The target is a LytTr DNA-binding domain protein from Coriobacteriales.

Target sequence: MRALVADKDSVMRRRTVQMLRAISAEQMLGVRVVVVSGSEALYQAVFKRGPADILFLDTNLPLGGGIKISKDLRRLGYQGFIVVSSCDAEEEYLAYLAGASTFLYKLDPNYLVRLGMCLRAAAQVKLQLQREYLHTHSGTEHFVLAIREIRYFSVESHYVTCYWGPELHTTSYSSSLRQIQCDLAEHNFVRCHRNYLINCDFVEKIDKQSVTLQGGICLPVSRRYVKELRFACQELAGLNHVFL

Starting binder: MSPAELILLFLRLFDPDLVELSSEPERIRIDGREYYVLRDDDGNPVFRFRVEGNAIRYRILRRRRR

Co-folded model of the target and the binder:
Amino acid sequence: MRALVADKDSVMRRRTVQMLRAISAEQMLGVRVVVVSGSEALYQAVFKRGPADILFLDTNLPLGGGIKISKDLRRLGYQGFIVVSSCDAEEEYLAYLAGASTFLYKLDPNYLVRLGMCLRAAAQVKLQLQREYLHTHSGTEHFVLAIREIRYFSVESHYVTCYWGPELHTTSYSSSLRQIQCDLAEHNFVRCHRNYLINCDFVEKIDKQSVTLQGGICLPVSRRYVKELRFACQELAGLNHVFL
Amino acid sequence: MSPAELILLFLRLFDPDLVELSSEPERIRIDGREYYVLRDDDGNPVFRFRVEGNAIRYRILRRRRR
């Protein structure tokens, strides 16, 4: 996780950076802190040198300060976590109106605790987004795909094949269906056969020996897995799925 | 979402081993295939991306020194 700190007060800036690094180490958050001294360097660090996950922007910055910068960043499409800090607690409402995620009063006796809350909130937002993507590799080539695009996986020997999109694009890599089911445990994947793991979100029909997915995909169902399959699809859908 | 936006989204989400980059994604064509390249401050290619619908394939060409 990348954190950018922009504050004209060098004493408070240094203290904030030290606190962020201490919290990151204590909570094992893997936070890299970058200090930015001006608005041009800030925009480059946010948009051109790799996006930041959390910004700490003080209102003491020139040209309207962290409040103005927050408004401009939101207008330009930045969706990361913005913390506006100030020595003036009355700026809080202006910070939220400008699109800040939260406000930090620099004279708050609980500043360290609130700083930790900001980091954890930003980390949770990033973790939530990461959980929506499959990231895998084969040799030196890496592959990234939104999990919602995946219809099913098959296995042959020591390789799994991922089938995604309405046209059933494929990618293969070294893994097992057991490992994939563990990795995607928060998603609606279930075994239907020793060779198949399916996304319940695409199930249209379950028969005694087969399952039909959207787009006319028909896969075998083993007797061993039929109970788990029906339970998974029933629990997910509530009343939205048709079970035959 | 554009190819450049997908690449930047990935870097934000899955960049534990990436270092700060000095450039935005540069579009290149190799043997009829379209790629996107990110370079370091010295102009050396560090990453090469290919976009396939809503998926990204990429290769790390060079690790930057800290």

All structures and outcomes here come from computed predictions, not from measurements of binding.

## Mutant 1: Y58H

Q: Binder Y58, in strand 4, hydrogen-bonds to target H135, packs against target H142 and pairs backbones with it. Does Y58H help or hurt?

A: It hurts badly, by prediction, so the starting design remains the template, the best design so far. No reliable binding pose emerges. Histidine may be too short to replace tyrosine's link to H135.

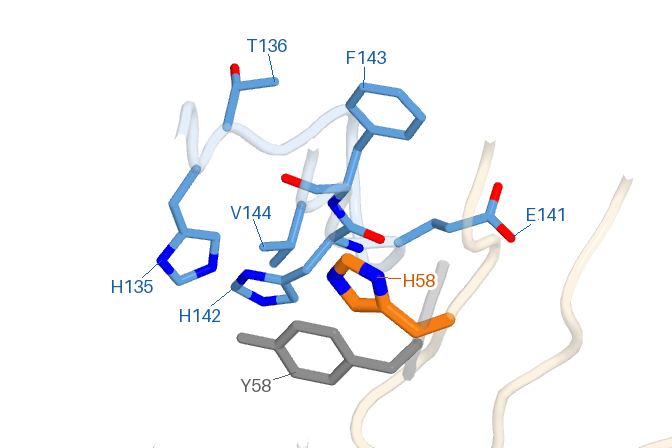
Y58H on the template's pose near target H135, H142 and V144, with the old side chain gray, the new one orange and target residues blue. Throughout, dashed lines are the polar contacts of just the one model drawn; the text counts only contacts that most of the models share.

## Mutant 2: L13Y and Y58H

Q: Binder L13, in helix 1, rests against target L129, Q130 and Y133, with a backbone hydrogen bond to Q130. Could you tell me whether L13Y, combined with Y58H at the H135 contact, is likely to hurt?

A: Yes, the pair likely hurts a great deal. Again the binder cannot be placed reliably. Y58H does this alone, so the effect of L13Y is unknown.

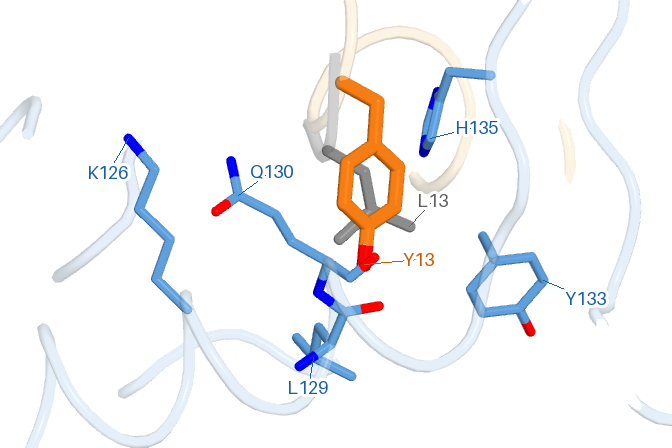
L13Y beside target L129, Q130 and Y133.

## Mutant 3: L8V and E20P

Q: Binder L8, in helix 1, has no lasting target contact, while E20, in helix 2, lies against target R49. Would binding be better or worse after L8V and E20P?

A: Worse, the prediction says. Neither new residue keeps a contact, the binder shifts, and its F14 leaves target V144. Proline may disturb the helix, though this pair cannot isolate the cause.

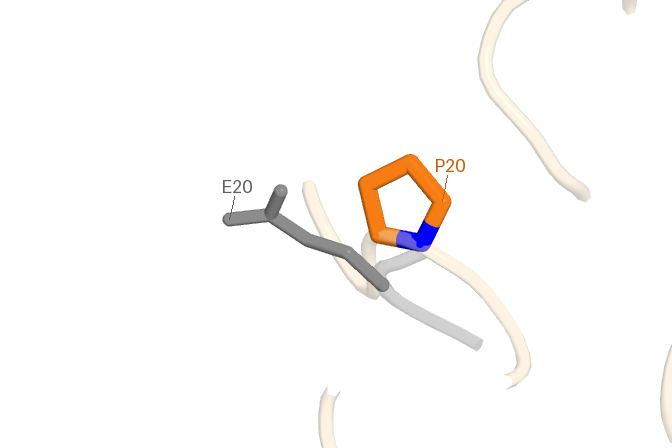
E20P, with the old binder laid onto the new pose and no target residue near enough to draw.

## Mutant 4: E20L

Q: Does E20L, replacing the binder glutamate that lies against target R49, help or hurt?

A: Neither, in the model, and the template stands. Leucine only grazes target K48, which suggests that the charge and the R49 contact are dispensable.

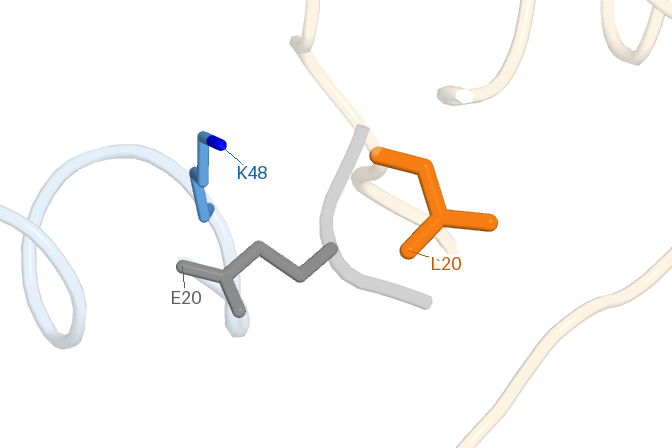
E20L near target K48, with the old binder laid onto the new pose.

## Mutant 5: I56A

Q: Binder I56, in strand 4, forms a backbone-to-backbone hydrogen bond with target V144. Might I ask whether I56A is likely to hurt?

A: No, it is predicted to help, and this mutant becomes the template. Alanine keeps the bond, which needs no particular side chain. Binder R64 now approaches target R32, but two positive charges hardly explain a gain. Perhaps the smaller residue lets the strand settle better.

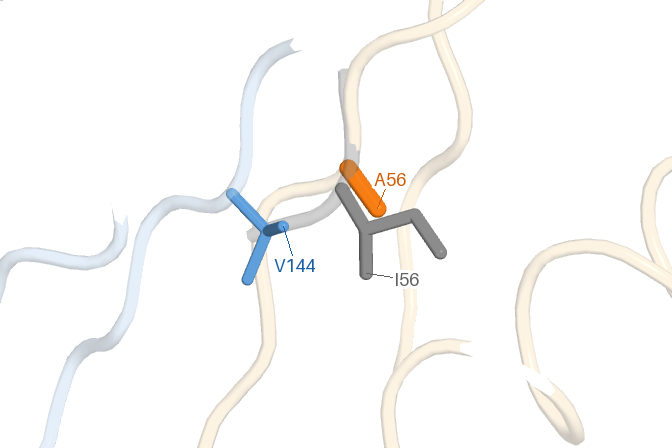
I56A beside target V144.

## Mutant 6: E20M

Q: Binder E20 now only brushes target R49. Would binding be better or worse after E20M?

A: Much worse, as modelled. Methionine finds no stable contact, and binder R64 moves away from target R32. Since leucine was tolerated on the earlier template, neither lost charge nor these contacts explain the drop.

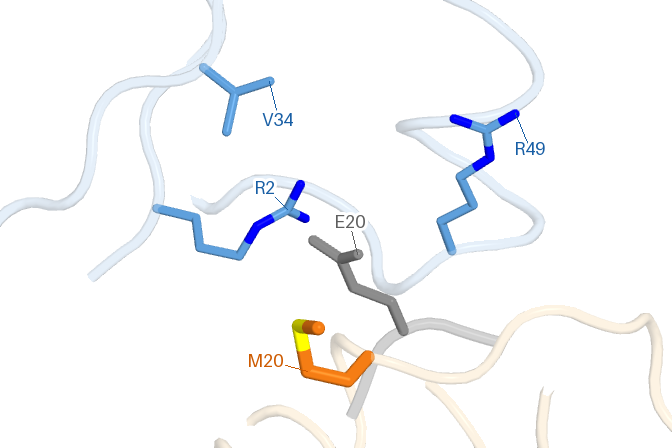
E20M near target R2, V34 and R49.

## Mutant 7: F10Y and L18R

Q: Binder F10, in helix 1, packs against target Y133 and V144, and L18, in helix 2, against target R32. Does combining F10Y and L18R help or hurt?

A: It is predicted to hurt severely, leaving no dependable pose. Tyrosine may push a hydroxyl into a nonpolar contact, or the new arginine may repel R32. Either or both could be responsible.

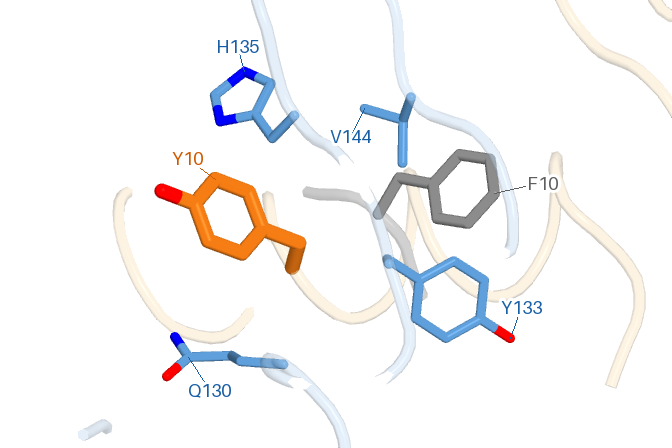
F10Y on the template's pose near target Y133 and V144.

## Mutant 8: L8F

Q: Binder L8 makes glancing contact with target P51. Could you say whether L8F is likely to hurt?

A: Yes, it likely does. The ring gains no lasting contact, and binder R64 leaves target R32. The extra bulk seems to find nothing to fill, though the cause of the loss is unclear.

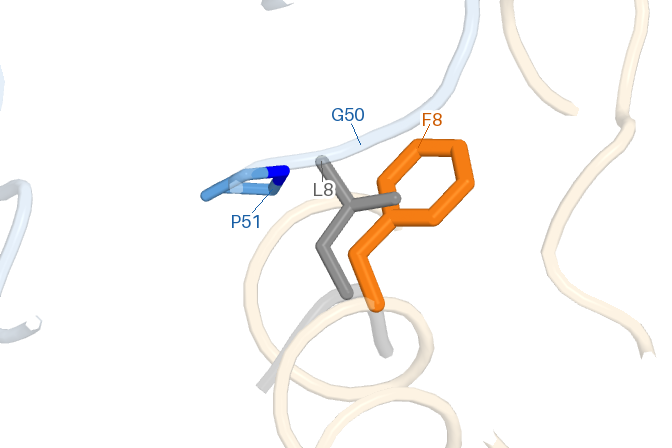
L8F near target G50 and P51.

## Mutant 9: Y58K

Q: Binder Y58 hydrogen-bonds to target H135 and the backbone of H142, and packs against H142 and V144. Would binding be better or worse after Y58K?

A: Far worse, by prediction. No convincing pose is found. Lysine has length, but presumably cannot stand in for a rigid ring tipped with a hydroxyl.

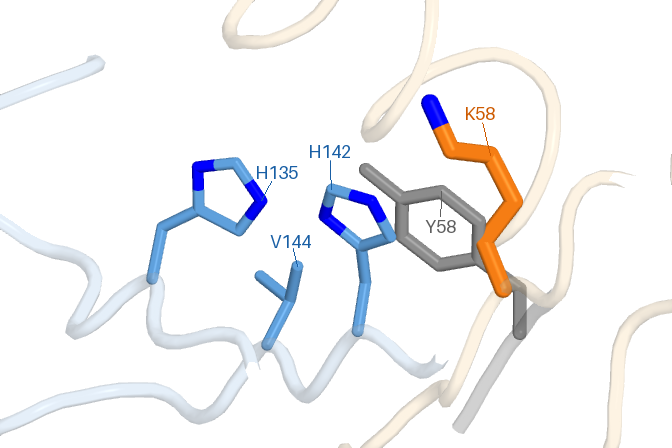
Y58K on the template's pose near target H135, H142 and V144.

## Mutant 10: E20P

Q: Binder E20 lightly touches target R49. Does E20P alone help or hurt?

A: It hurts greatly in the model. Proline holds no contact and the binder shifts, parting its F14 from target Q130 and its R64 from target R32. Lacking a backbone NH, proline may distort helix 2 and displace other contacts.

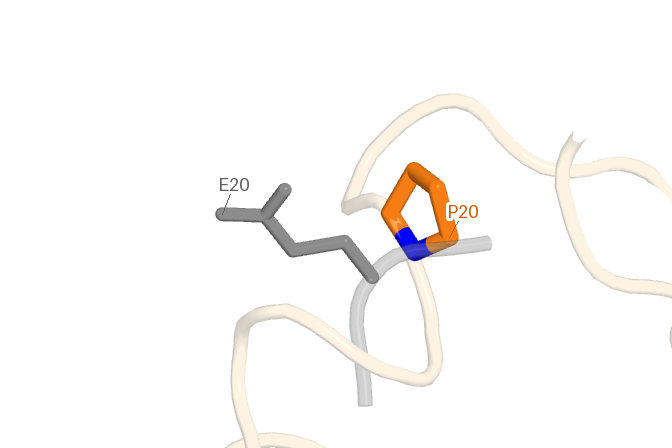
E20P, with the old binder laid onto the new pose and no target residue within drawing range.

## Mutant 11: R59P

Q: Binder R59, in strand 4, leans on target T140. Could you let me know whether R59P is likely to hurt?

A: Yes, it likely hurts a lot. No trustworthy pose remains. Proline suits strands poorly and may bend the backbone right beside binder Y58.

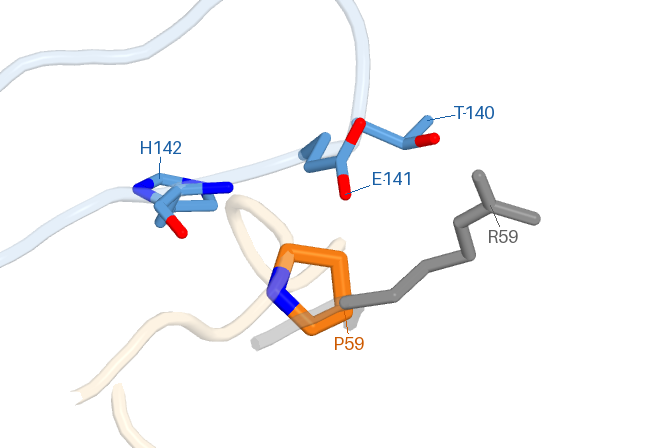
R59P on the template's pose near target T140, E141 and H142.

## Mutant 12: R12W and V19H

Q: Binder R12, in helix 1, hydrogen-bonds through its backbone to target K126, and V19, in helix 2, grazes target R49. Would binding be better or worse after R12W and V19H?

A: Better, the prediction says, and both substitutions enter the template. W12 keeps the backbone bond, packs against target P51, Q79, G80, K126 and L129, and hydrogen-bonds to target D53. H19 still only grazes R49, while binder R57 gains a salt bridge to target E141. Tryptophan's broad ring and NH donor plausibly drive the gain, but neither substitution is tested alone.

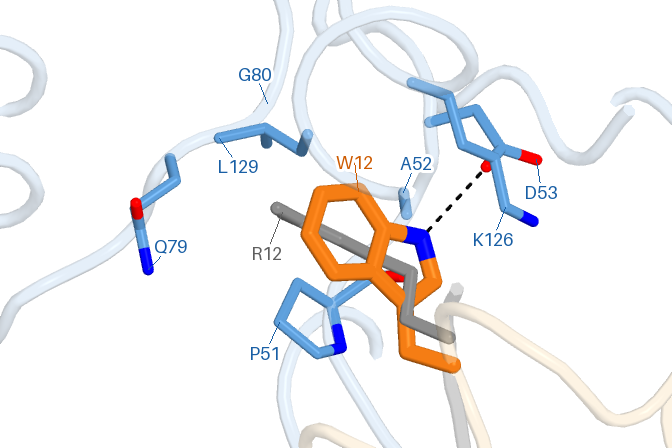
R12W among target P51, D53, Q79, G80, K126 and L129.

## Mutant 13: E20D

Q: Binder E20 has no persistent target contact in this template. Does E20D help or hurt?

A: Neither, as computed, so E20 stays. Aspartate forms a salt bridge with target R32, but such a pair may gain little when water competes for both charges.

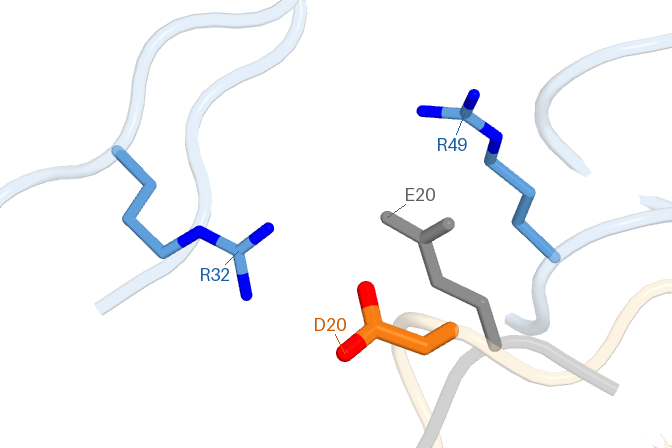
E20D near target R32 and R49.

## Mutant 14: R59K

Q: Binder R59 now packs against target E141 and forms a salt bridge with it. Might I ask whether R59K is likely to hurt?

A: No, the predicted interaction stays about the same, and R59 is kept. Lysine still lies against E141, but the salt bridges from binder positions 57 and 59 vanish, suggesting that they contribute little.

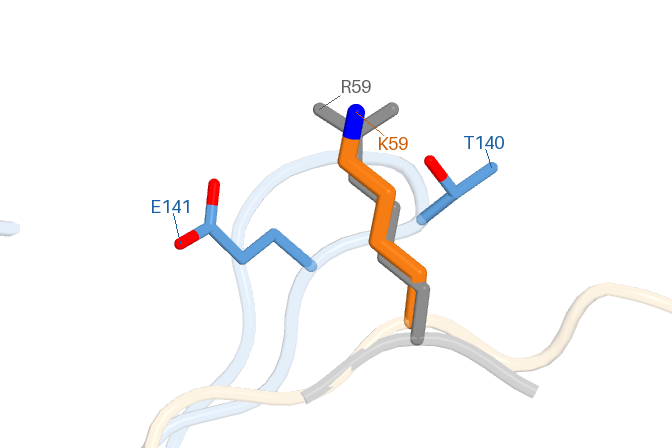
R59K beside target T140 and E141.

## Mutant 15: D15E

Q: Binder D15, in the loop after helix 1, has no regular target contact. Would binding be better or worse after D15E?

A: Better, as modelled, and this becomes the template. Glutamate just reaches target H135 and H142, while binder R57 loses its salt bridge to target E141. The extra length may help, though such faint contacts are a weak explanation.

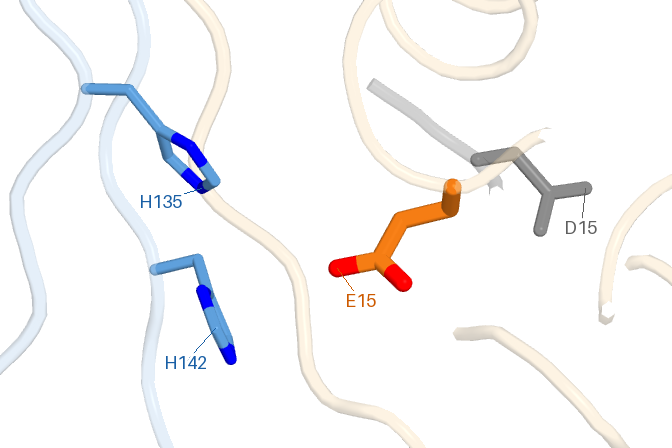
D15E near target H135 and H142.

## Mutant 16: E20D

Q: With E15 in place, binder E20 forms a salt bridge with target R32. Does E20D help or hurt here?

A: Neither, by prediction, so the template is unchanged. Aspartate gives up the bridge and only brushes target R49. Gaining or losing this bridge seems to matter little.

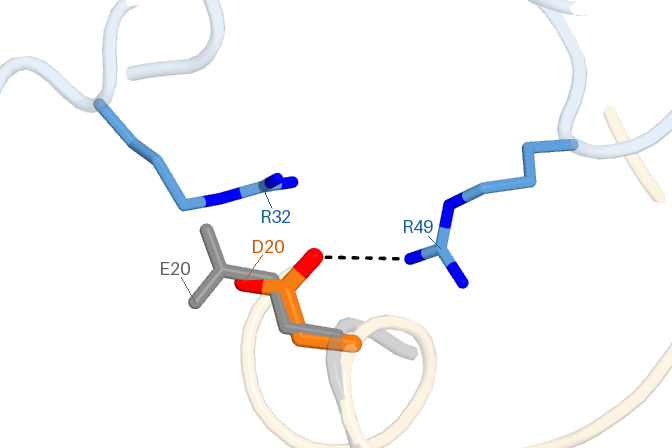
E20D with target R32 and R49.

## Mutant 17: Y58L

Q: Binder Y58 still hydrogen-bonds to target H135, and both packs and pairs backbones with H142. Could you tell me whether Y58L is likely to hurt?

A: Yes, it likely hurts greatly. Leucine keeps both H142 contacts and binder R59 regains its salt bridge to target E141, but the H135 bond is gone. With the histidine and lysine results, this suggests that the site needs tyrosine's ring and well-placed hydroxyl.

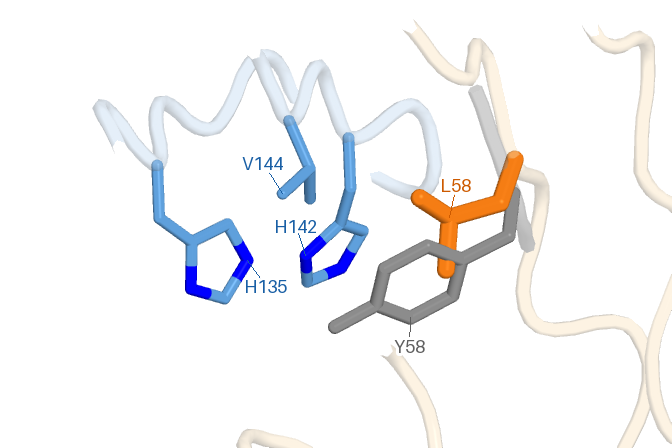
Y58L beside target H135, H142 and V144.

## What the predictions favor

The best design is mutant 15, carrying R12W, D15E, V19H and I56A. It is predicted to bind far better than the start, with a confidently modelled interface.

Final binder: MSPAELILLFLWLFEPDLHELSSEPERIRIDGREYYVLRDDDGNPVFRFRVEGNAARYRILRRRRR

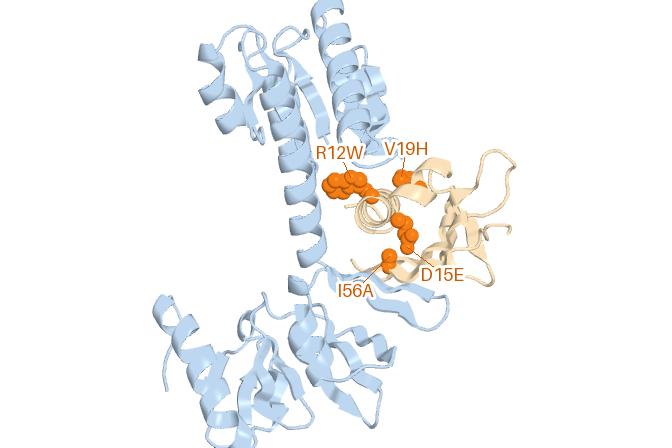
The final complex, with the target pale blue, the binder pale orange and the side chains changed from the start as orange spheres.

The predictions favor a binder strand paired with target H142 and V144, with tyrosine at binder position 58 to reach target H135 and a small residue at 56. Binder A55 fits against target F143, L145 and W164, and R57 hydrogen-bonds to target T171, though neither is varied. Position 59 accepts arginine or lysine.

On binder helix 1, nonpolar F10, L13 and F14 cover target L129, Q130, Y133 and V144. Tryptophan at 12 fills the site around target P51, D53 and K126, and is favored together with H19, which finally hydrogen-bonds to the backbone of target R49. Glutamate is preferred to aspartate at binder position 15, while salt bridges to target R32 and E141 appear optional.

In the binder, the predictions argue against histidine, lysine or leucine at 58, proline at 20 or 59, methionine at 20, phenylalanine at 8, and the combination of F10Y with L18R.